Side-chain changes in a nanobody against an Entamoeba Prp3 domain protein

A binder at this site has to cover hydrophobic side chains while accommodating the charged and polar groups that lie among them. The target is the small nuclear ribonucleoprotein Prp3 C-terminal domain-containing protein from Entamoeba, and the site spans a strand and a neighboring helical surface. All structures, and the effect of every change, are computed rather than measured.

Target sequence: MARKEMELRRQEHERENHERMKTPSEKKRIKKEKNDKIIESQGIFMVGFKFTSIDEKMINKCRHKSKELFMKGVILYTDYKGLIIVEGTQKSIIKFERMITKENQKIGENKFIKLWEGKRQRFSFNSLTSERYVEEKSVIEILQLKQLEFLWKIS

Starting nanobody: DVQLVESGGGLVQPGGSLRLSCAASGFTFSDYIMSWFRQAPGKEREFIGAIGPDGEDTYYAVSEKGRFTISRDNSKNTLYLQMNSLRPEDTAVYYCAALKPGSGGSPIDDVDYWGQGTLVTVSS

Numbering is sequential along each chain and follows no antibody scheme. In the starting design, binder Thr58, Tyr60 and Val62 form backbone hydrogen bonds with target Lys119, Glu117 and Leu115, respectively. Binder Ile33, Ala50 and Tyr59 gather around target Phe150, binder Asp57 pairs with target Arg120, and CDR3 reaches target Gln144, Gln147 and Glu149.

Changing binder Glu56 to Gly in CDR2 and Pro107 to Thr in CDR3 gives a design that comes out ahead of the start in the prediction. Glu56 rests against target Gln121, whereas glycine only grazes that residue and target Lys119. Position 107 has marginal contact with target Lys153 either way. These contacts do not explain the gain, and neither change can be credited alone. Both are carried forward.

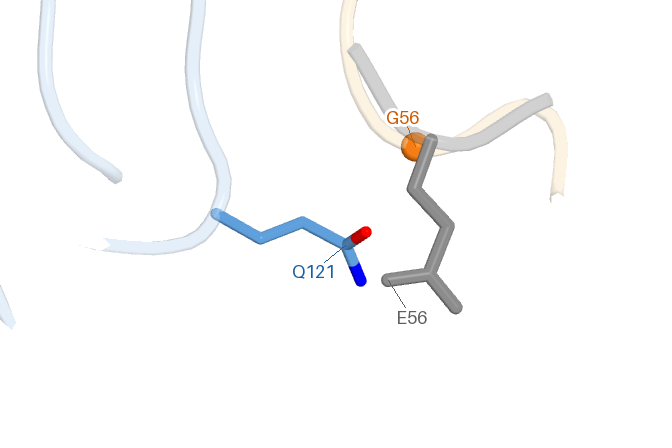
Binder Glu56 to Gly beside target Gln121, with the old side chain in gray, the new residue in orange and the target in blue. These views use one predicted model apiece and draw its polar contacts as dashes; the discussion ignores those that don't recur across predictions.

With binder Gly104 to Asn in CDR3, the prediction is about level with the best design so far. The glycine backbone hydrogen bonds to target Gln144, while asparagine merely brushes it. This bond appears dispensable, but the added amide brings no evident benefit, and Gly104 stays.

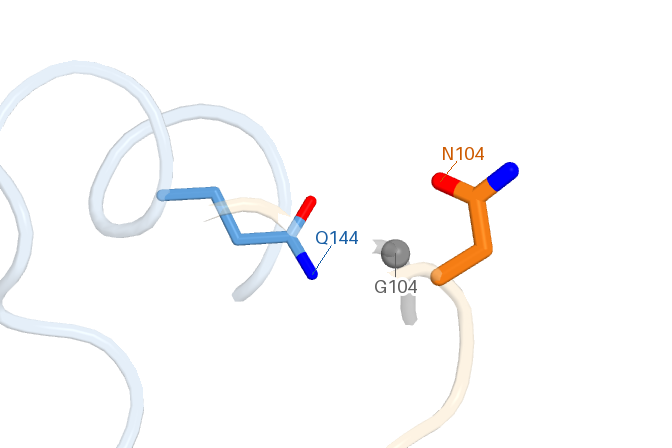
Binder Gly104 to Asn, with target Gln144.

Binder Thr58 to Arg in CDR2 is disfavored by the calculation and is dropped. The backbone hydrogen bond to target Lys119 survives, so no lost contact accounts for the result. One possibility is that a long, positive side chain sits poorly beside a strand that already carries lysine and arginine.

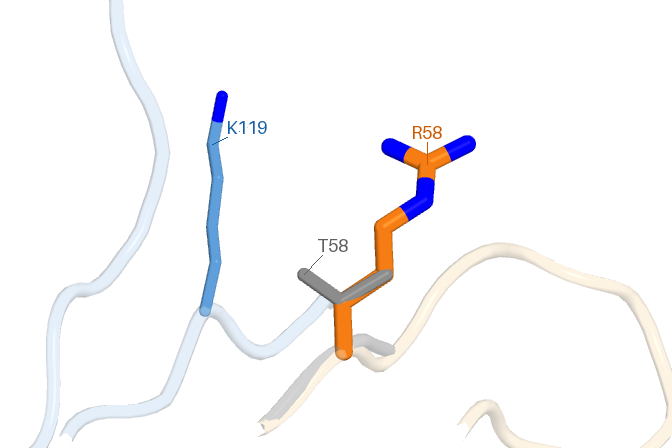
Binder Thr58 to Arg, with target Lys119.

Binder Pro53 to Leu, also in CDR2, is predicted to stabilize the complex. Proline makes no consistent contact with the target, but leucine lies against target Gln147. Elsewhere, binder Phe37 gains contact with target Ile154, and binder Tyr59 with target Trp116. The longer side chain, or release from the proline ring, may let the nanobody settle more closely. Leu53 joins the best design so far.

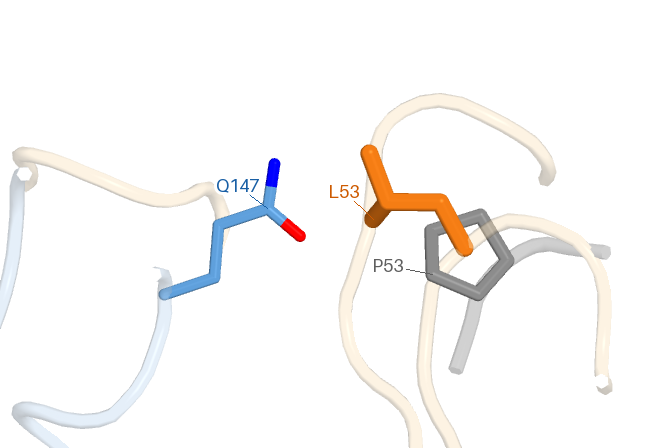
Binder Pro53 to Leu, with target Gln147.

The design with binder Asp57 to Trp in CDR2 is expected to be a much weaker binder. Aspartate forms a salt bridge with target Arg120 and a hydrogen bond to the backbone of target Gln121. Tryptophan loses both, although it still touches Arg120, reaches target Phe150 and hydrogen bonds to target Gln147. Links from binder Phe37, Asp54 and Gly102 to target Ile154, Gln121 and Glu149 also disappear. Extra packing seems a poor substitute for the polar network, and Asp57 is retained.

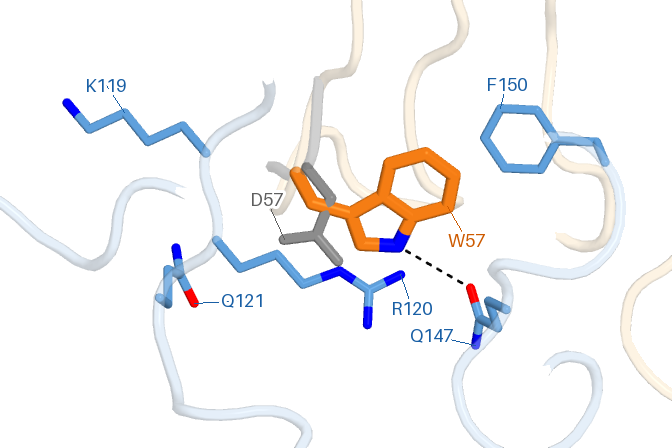
Binder Asp57 to Trp among target Lys119, Arg120, Gln121, Gln147 and Phe150.

Changing binder Val111 to Leu in CDR3 is favored by the calculation. Valine has no lasting target contact, and leucine only skims target Lys153. However, binder Leu99 now lies against target Glu149 and Lys153, and binder Ser106 against target Glu136. The benefit is plausibly indirect, through the positioning of the loop. Leu111 is carried forward.

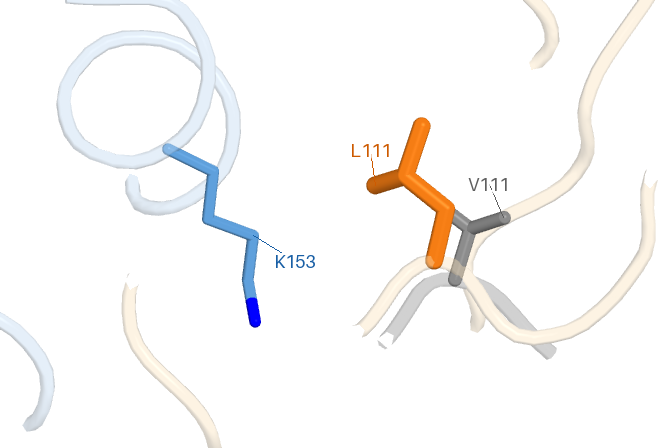
Binder Val111 to Leu, with target Lys153.

With binder Asp57 to Tyr, the design comes out far behind the best design so far in the prediction. The ring contacts target Arg120 and Gln147, but the salt bridge and the bond to the target Gln121 backbone are gone. Binder Asp54 also loses its bond to Gln121, and binder Leu53 and Pro101 leave Gln147. A new salt bridge from binder Lys65 to target Glu117 does not rescue the design. As with tryptophan, the result suggests a need for a compact, negative side chain, and Asp57 stays.

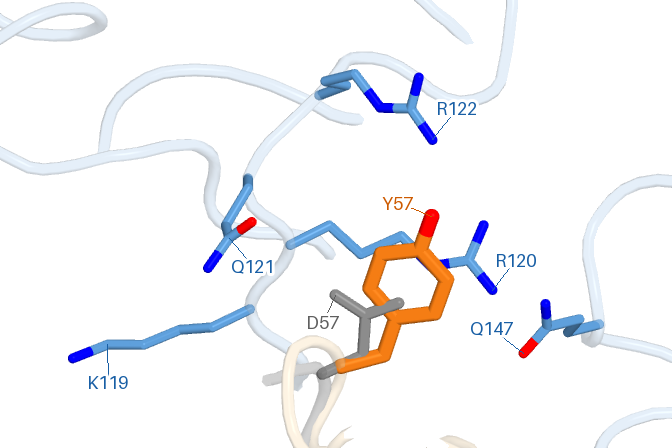
Binder Asp57 to Tyr among target Lys119, Arg120, Gln121, Arg122 and Gln147.

Binder Ser106 to Arg and Thr107 to Asp, made together in CDR3, leave the prediction essentially unchanged. Arginine touches target Glu136 as serine does, without forming a salt bridge, and aspartate remains at the fringe of target Lys153. Binder Lys65 gains a salt bridge with target Glu117, while binder Ile108 loses its backbone bond to Lys153. These effects may offset each other, and neither change is kept.

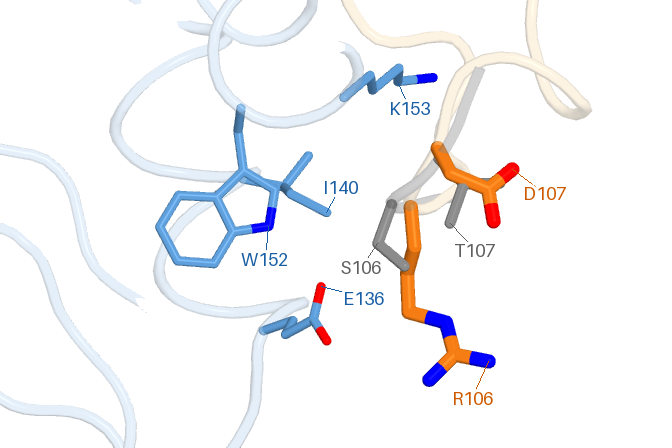
Binder Ser106 to Arg and Thr107 to Asp, with target Glu136, Ile140, Trp152 and Lys153.

Binder Leu99 to Gln in CDR3 is neither favored nor disfavored by the calculation. Leucine's contacts with target Glu149, Phe150 and Lys153 give way to a hydrogen bond with Glu149, and binder Gly105 and Ile108 lose their backbone bonds to Lys153. The polar contact may compensate, or the lost contacts may contribute little. Leu99 remains.

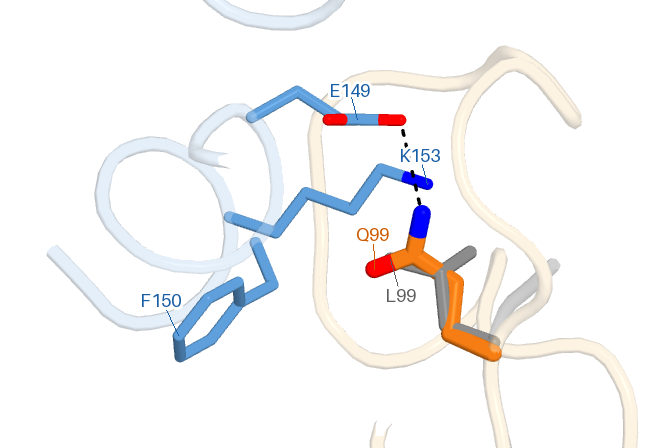
Binder Leu99 to Gln, with target Glu149, Phe150 and Lys153.

A design combining binder Pro101 to Ala and Ile108 to Asp in CDR3 is expected to bind about as well as the best design so far. Alanine preserves the contact with target Gln147, while aspartate trades packing against target Ile154 for a salt bridge with target Lys153. The loop backbone gains bonds to target Gln144 and Lys153, but binder Ile33 and Leu53 leave Gln147, and binder Tyr59 leaves target Leu148. Polar gains may balance the lost packing. The pair is not adopted.

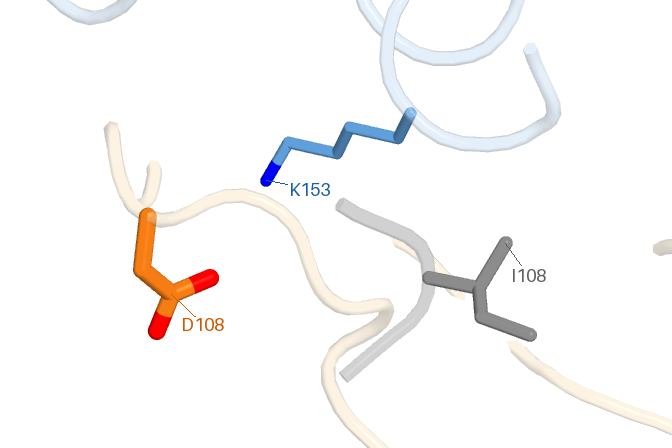
Binder Ile108 to Asp near target Lys153, with the earlier binder superimposed on the new pose.

Changing binder Thr107 to Glu makes no appreciable difference to the prediction. Threonine scarcely meets target Lys153, and glutamate brings its negative charge near target Glu136. Any repulsion seems minor, perhaps because water screens it at the edge of the interface. Thr107 is retained.

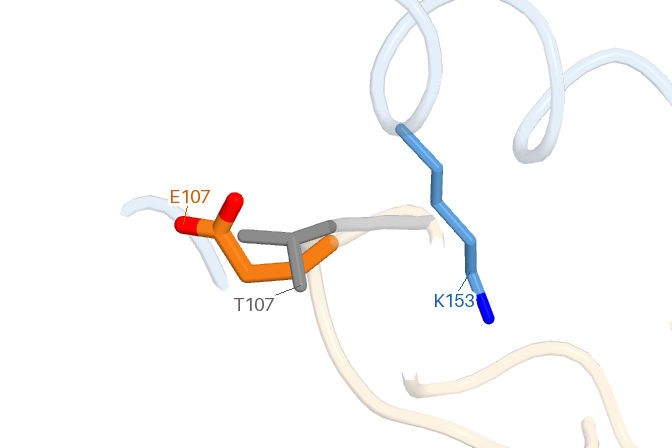
Binder Thr107 to Glu, with target Lys153.

Binder Thr107 to Ser also comes out about even in the prediction and is not kept. Serine retains the hydroxyl, lacks the methyl group and makes the same glancing contact with target Lys153. Together with the acidic variants, this suggests that the threonine side chain has no specific role in recognition.

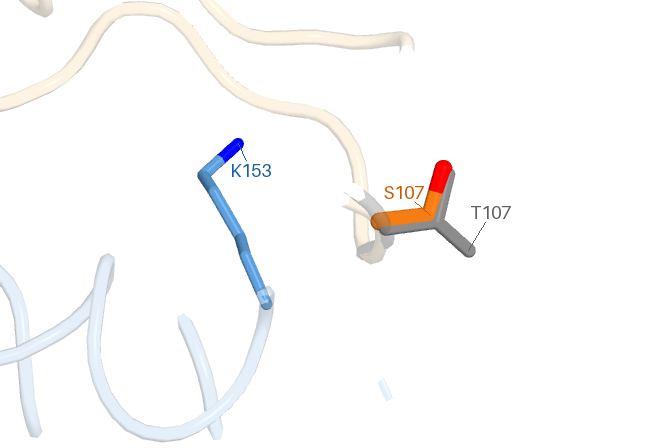
Binder Thr107 to Ser, with target Lys153.

With binder Leu99 to Val, the predicted stability of the complex is about the same. The shorter side chain loses target Glu149 and only just reaches target Phe150 and Lys153. Binder Val62 also loses contact with target Trp116, and binder Gly105 its bond to Lys153. Since valine and glutamine are both tolerated, leucine's packing is probably not essential, although Leu99 stays.

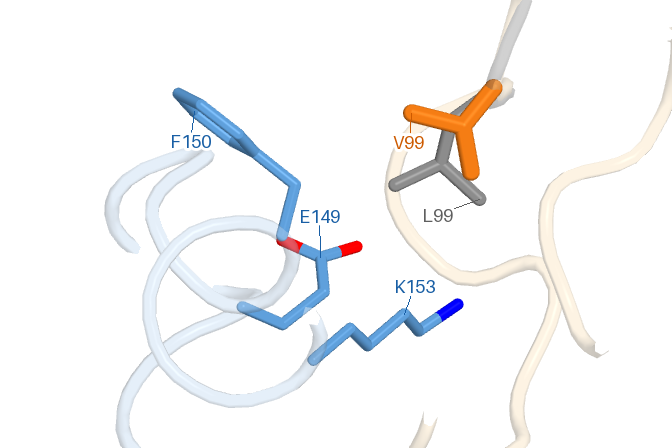
Binder Leu99 to Val, with target Glu149, Phe150 and Lys153.

Binder Ile108 to Gln is roughly neutral in the calculation and is set aside. Glutamine keeps the backbone hydrogen bond with target Lys153 but gives up the hydrophobic contact with target Ile154. A nonpolar side chain therefore seems optional here, consistent with the design containing Asp108.

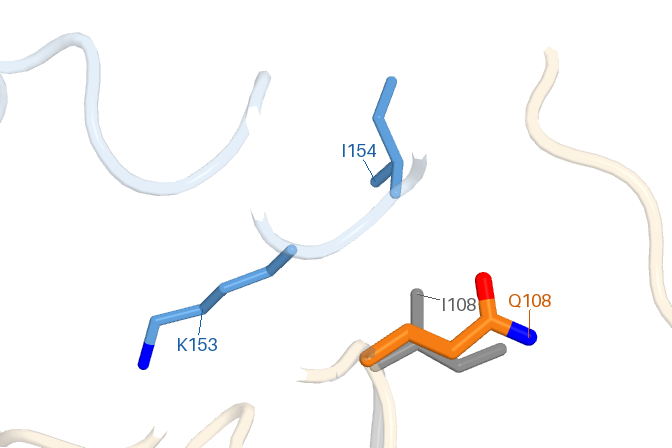
Binder Ile108 to Gln, with target Lys153 and Ile154.

Changing binder Ser106 to Tyr yields a design predicted to be on a par with the best design so far. The ring extends the contact from target Glu136 to target Lys137 and Ile140. Meanwhile, target Lys153 loses its packing with binder Leu99 and its bonds to the backbones of binder Gly105 and Ile108. The loop may simply exchange one set of contacts for another, and Ser106 remains.

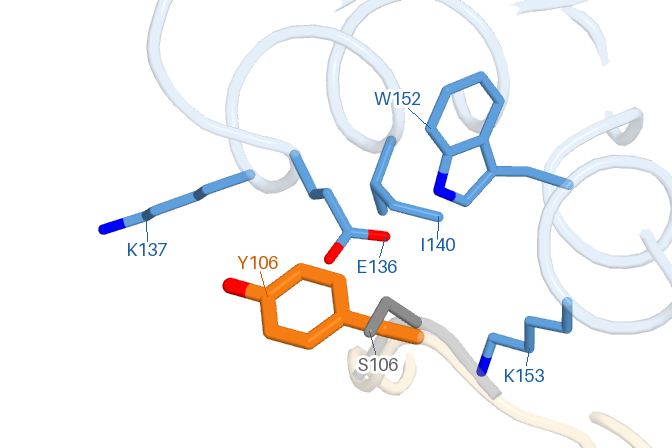
Binder Ser106 to Tyr among target Glu136, Lys137, Ile140, Trp152 and Lys153.

Binder Thr58 to Ser in CDR2 leaves the expected binding much as it is, and Thr58 stays. The backbone bond with target Lys119 persists, as it does with arginine. Because serine is tolerated and arginine is not, size or charge probably matters more here than threonine's branching.

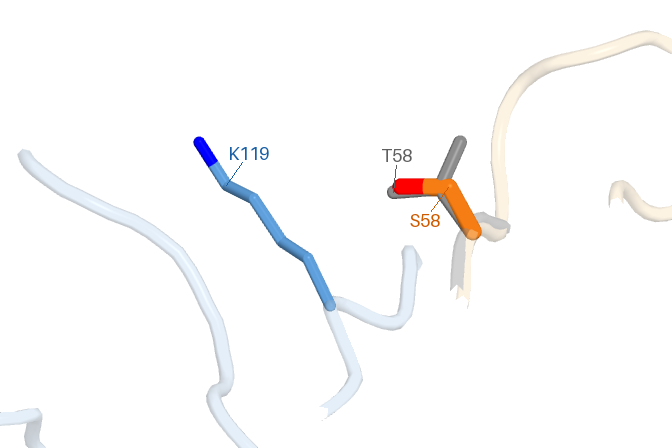
Binder Thr58 to Ser, with target Lys119.

The best design overall carries Pro53 to Leu, Glu56 to Gly, Pro107 to Thr and Val111 to Leu. It comes out far ahead of the start in the prediction, and its interface is modelled with confidence.

Final nanobody: DVQLVESGGGLVQPGGSLRLSCAASGFTFSDYIMSWFRQAPGKEREFIGAIGLDGGDTYYAVSEKGRFTISRDNSKNTLYLQMNSLRPEDTAVYYCAALKPGSGGSTIDDLDYWGQGTLVTVSS

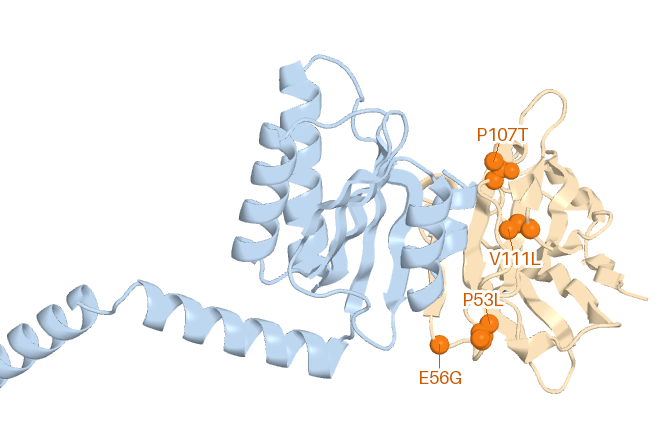
The whole final complex, with the target in pale blue, the binder in pale orange and the side chains that differ from the start as orange spheres.

Against this target, the predictions most clearly favor a small, acidic side chain at binder position 57, where aspartate engages target Arg120 and the Gln121 backbone. The modelled interface also rests on backbone pairing of binder Thr58, Tyr60 and Val62 with the target strand, with a small hydroxyl residue suiting position 58. Nonpolar and aromatic groups cover target Phe150 through binder Ile33, Ala50 and Tyr59, and target Ile154 through binder Phe37 and Phe47, although these positions are not varied here. Leucine is favored at binder position 53, beside target Gln147, and at 111, where it may position CDR3. Binder Gly56 and Thr107 are supported only as a pair.

The calculation disfavors bulky aromatics at binder position 57 and arginine at 58. Binder positions 99, 101, 104 and 106 to 108 tolerate the changes tried without improving, so an added charge pair or larger contact surface in that loop does not by itself predict stronger binding.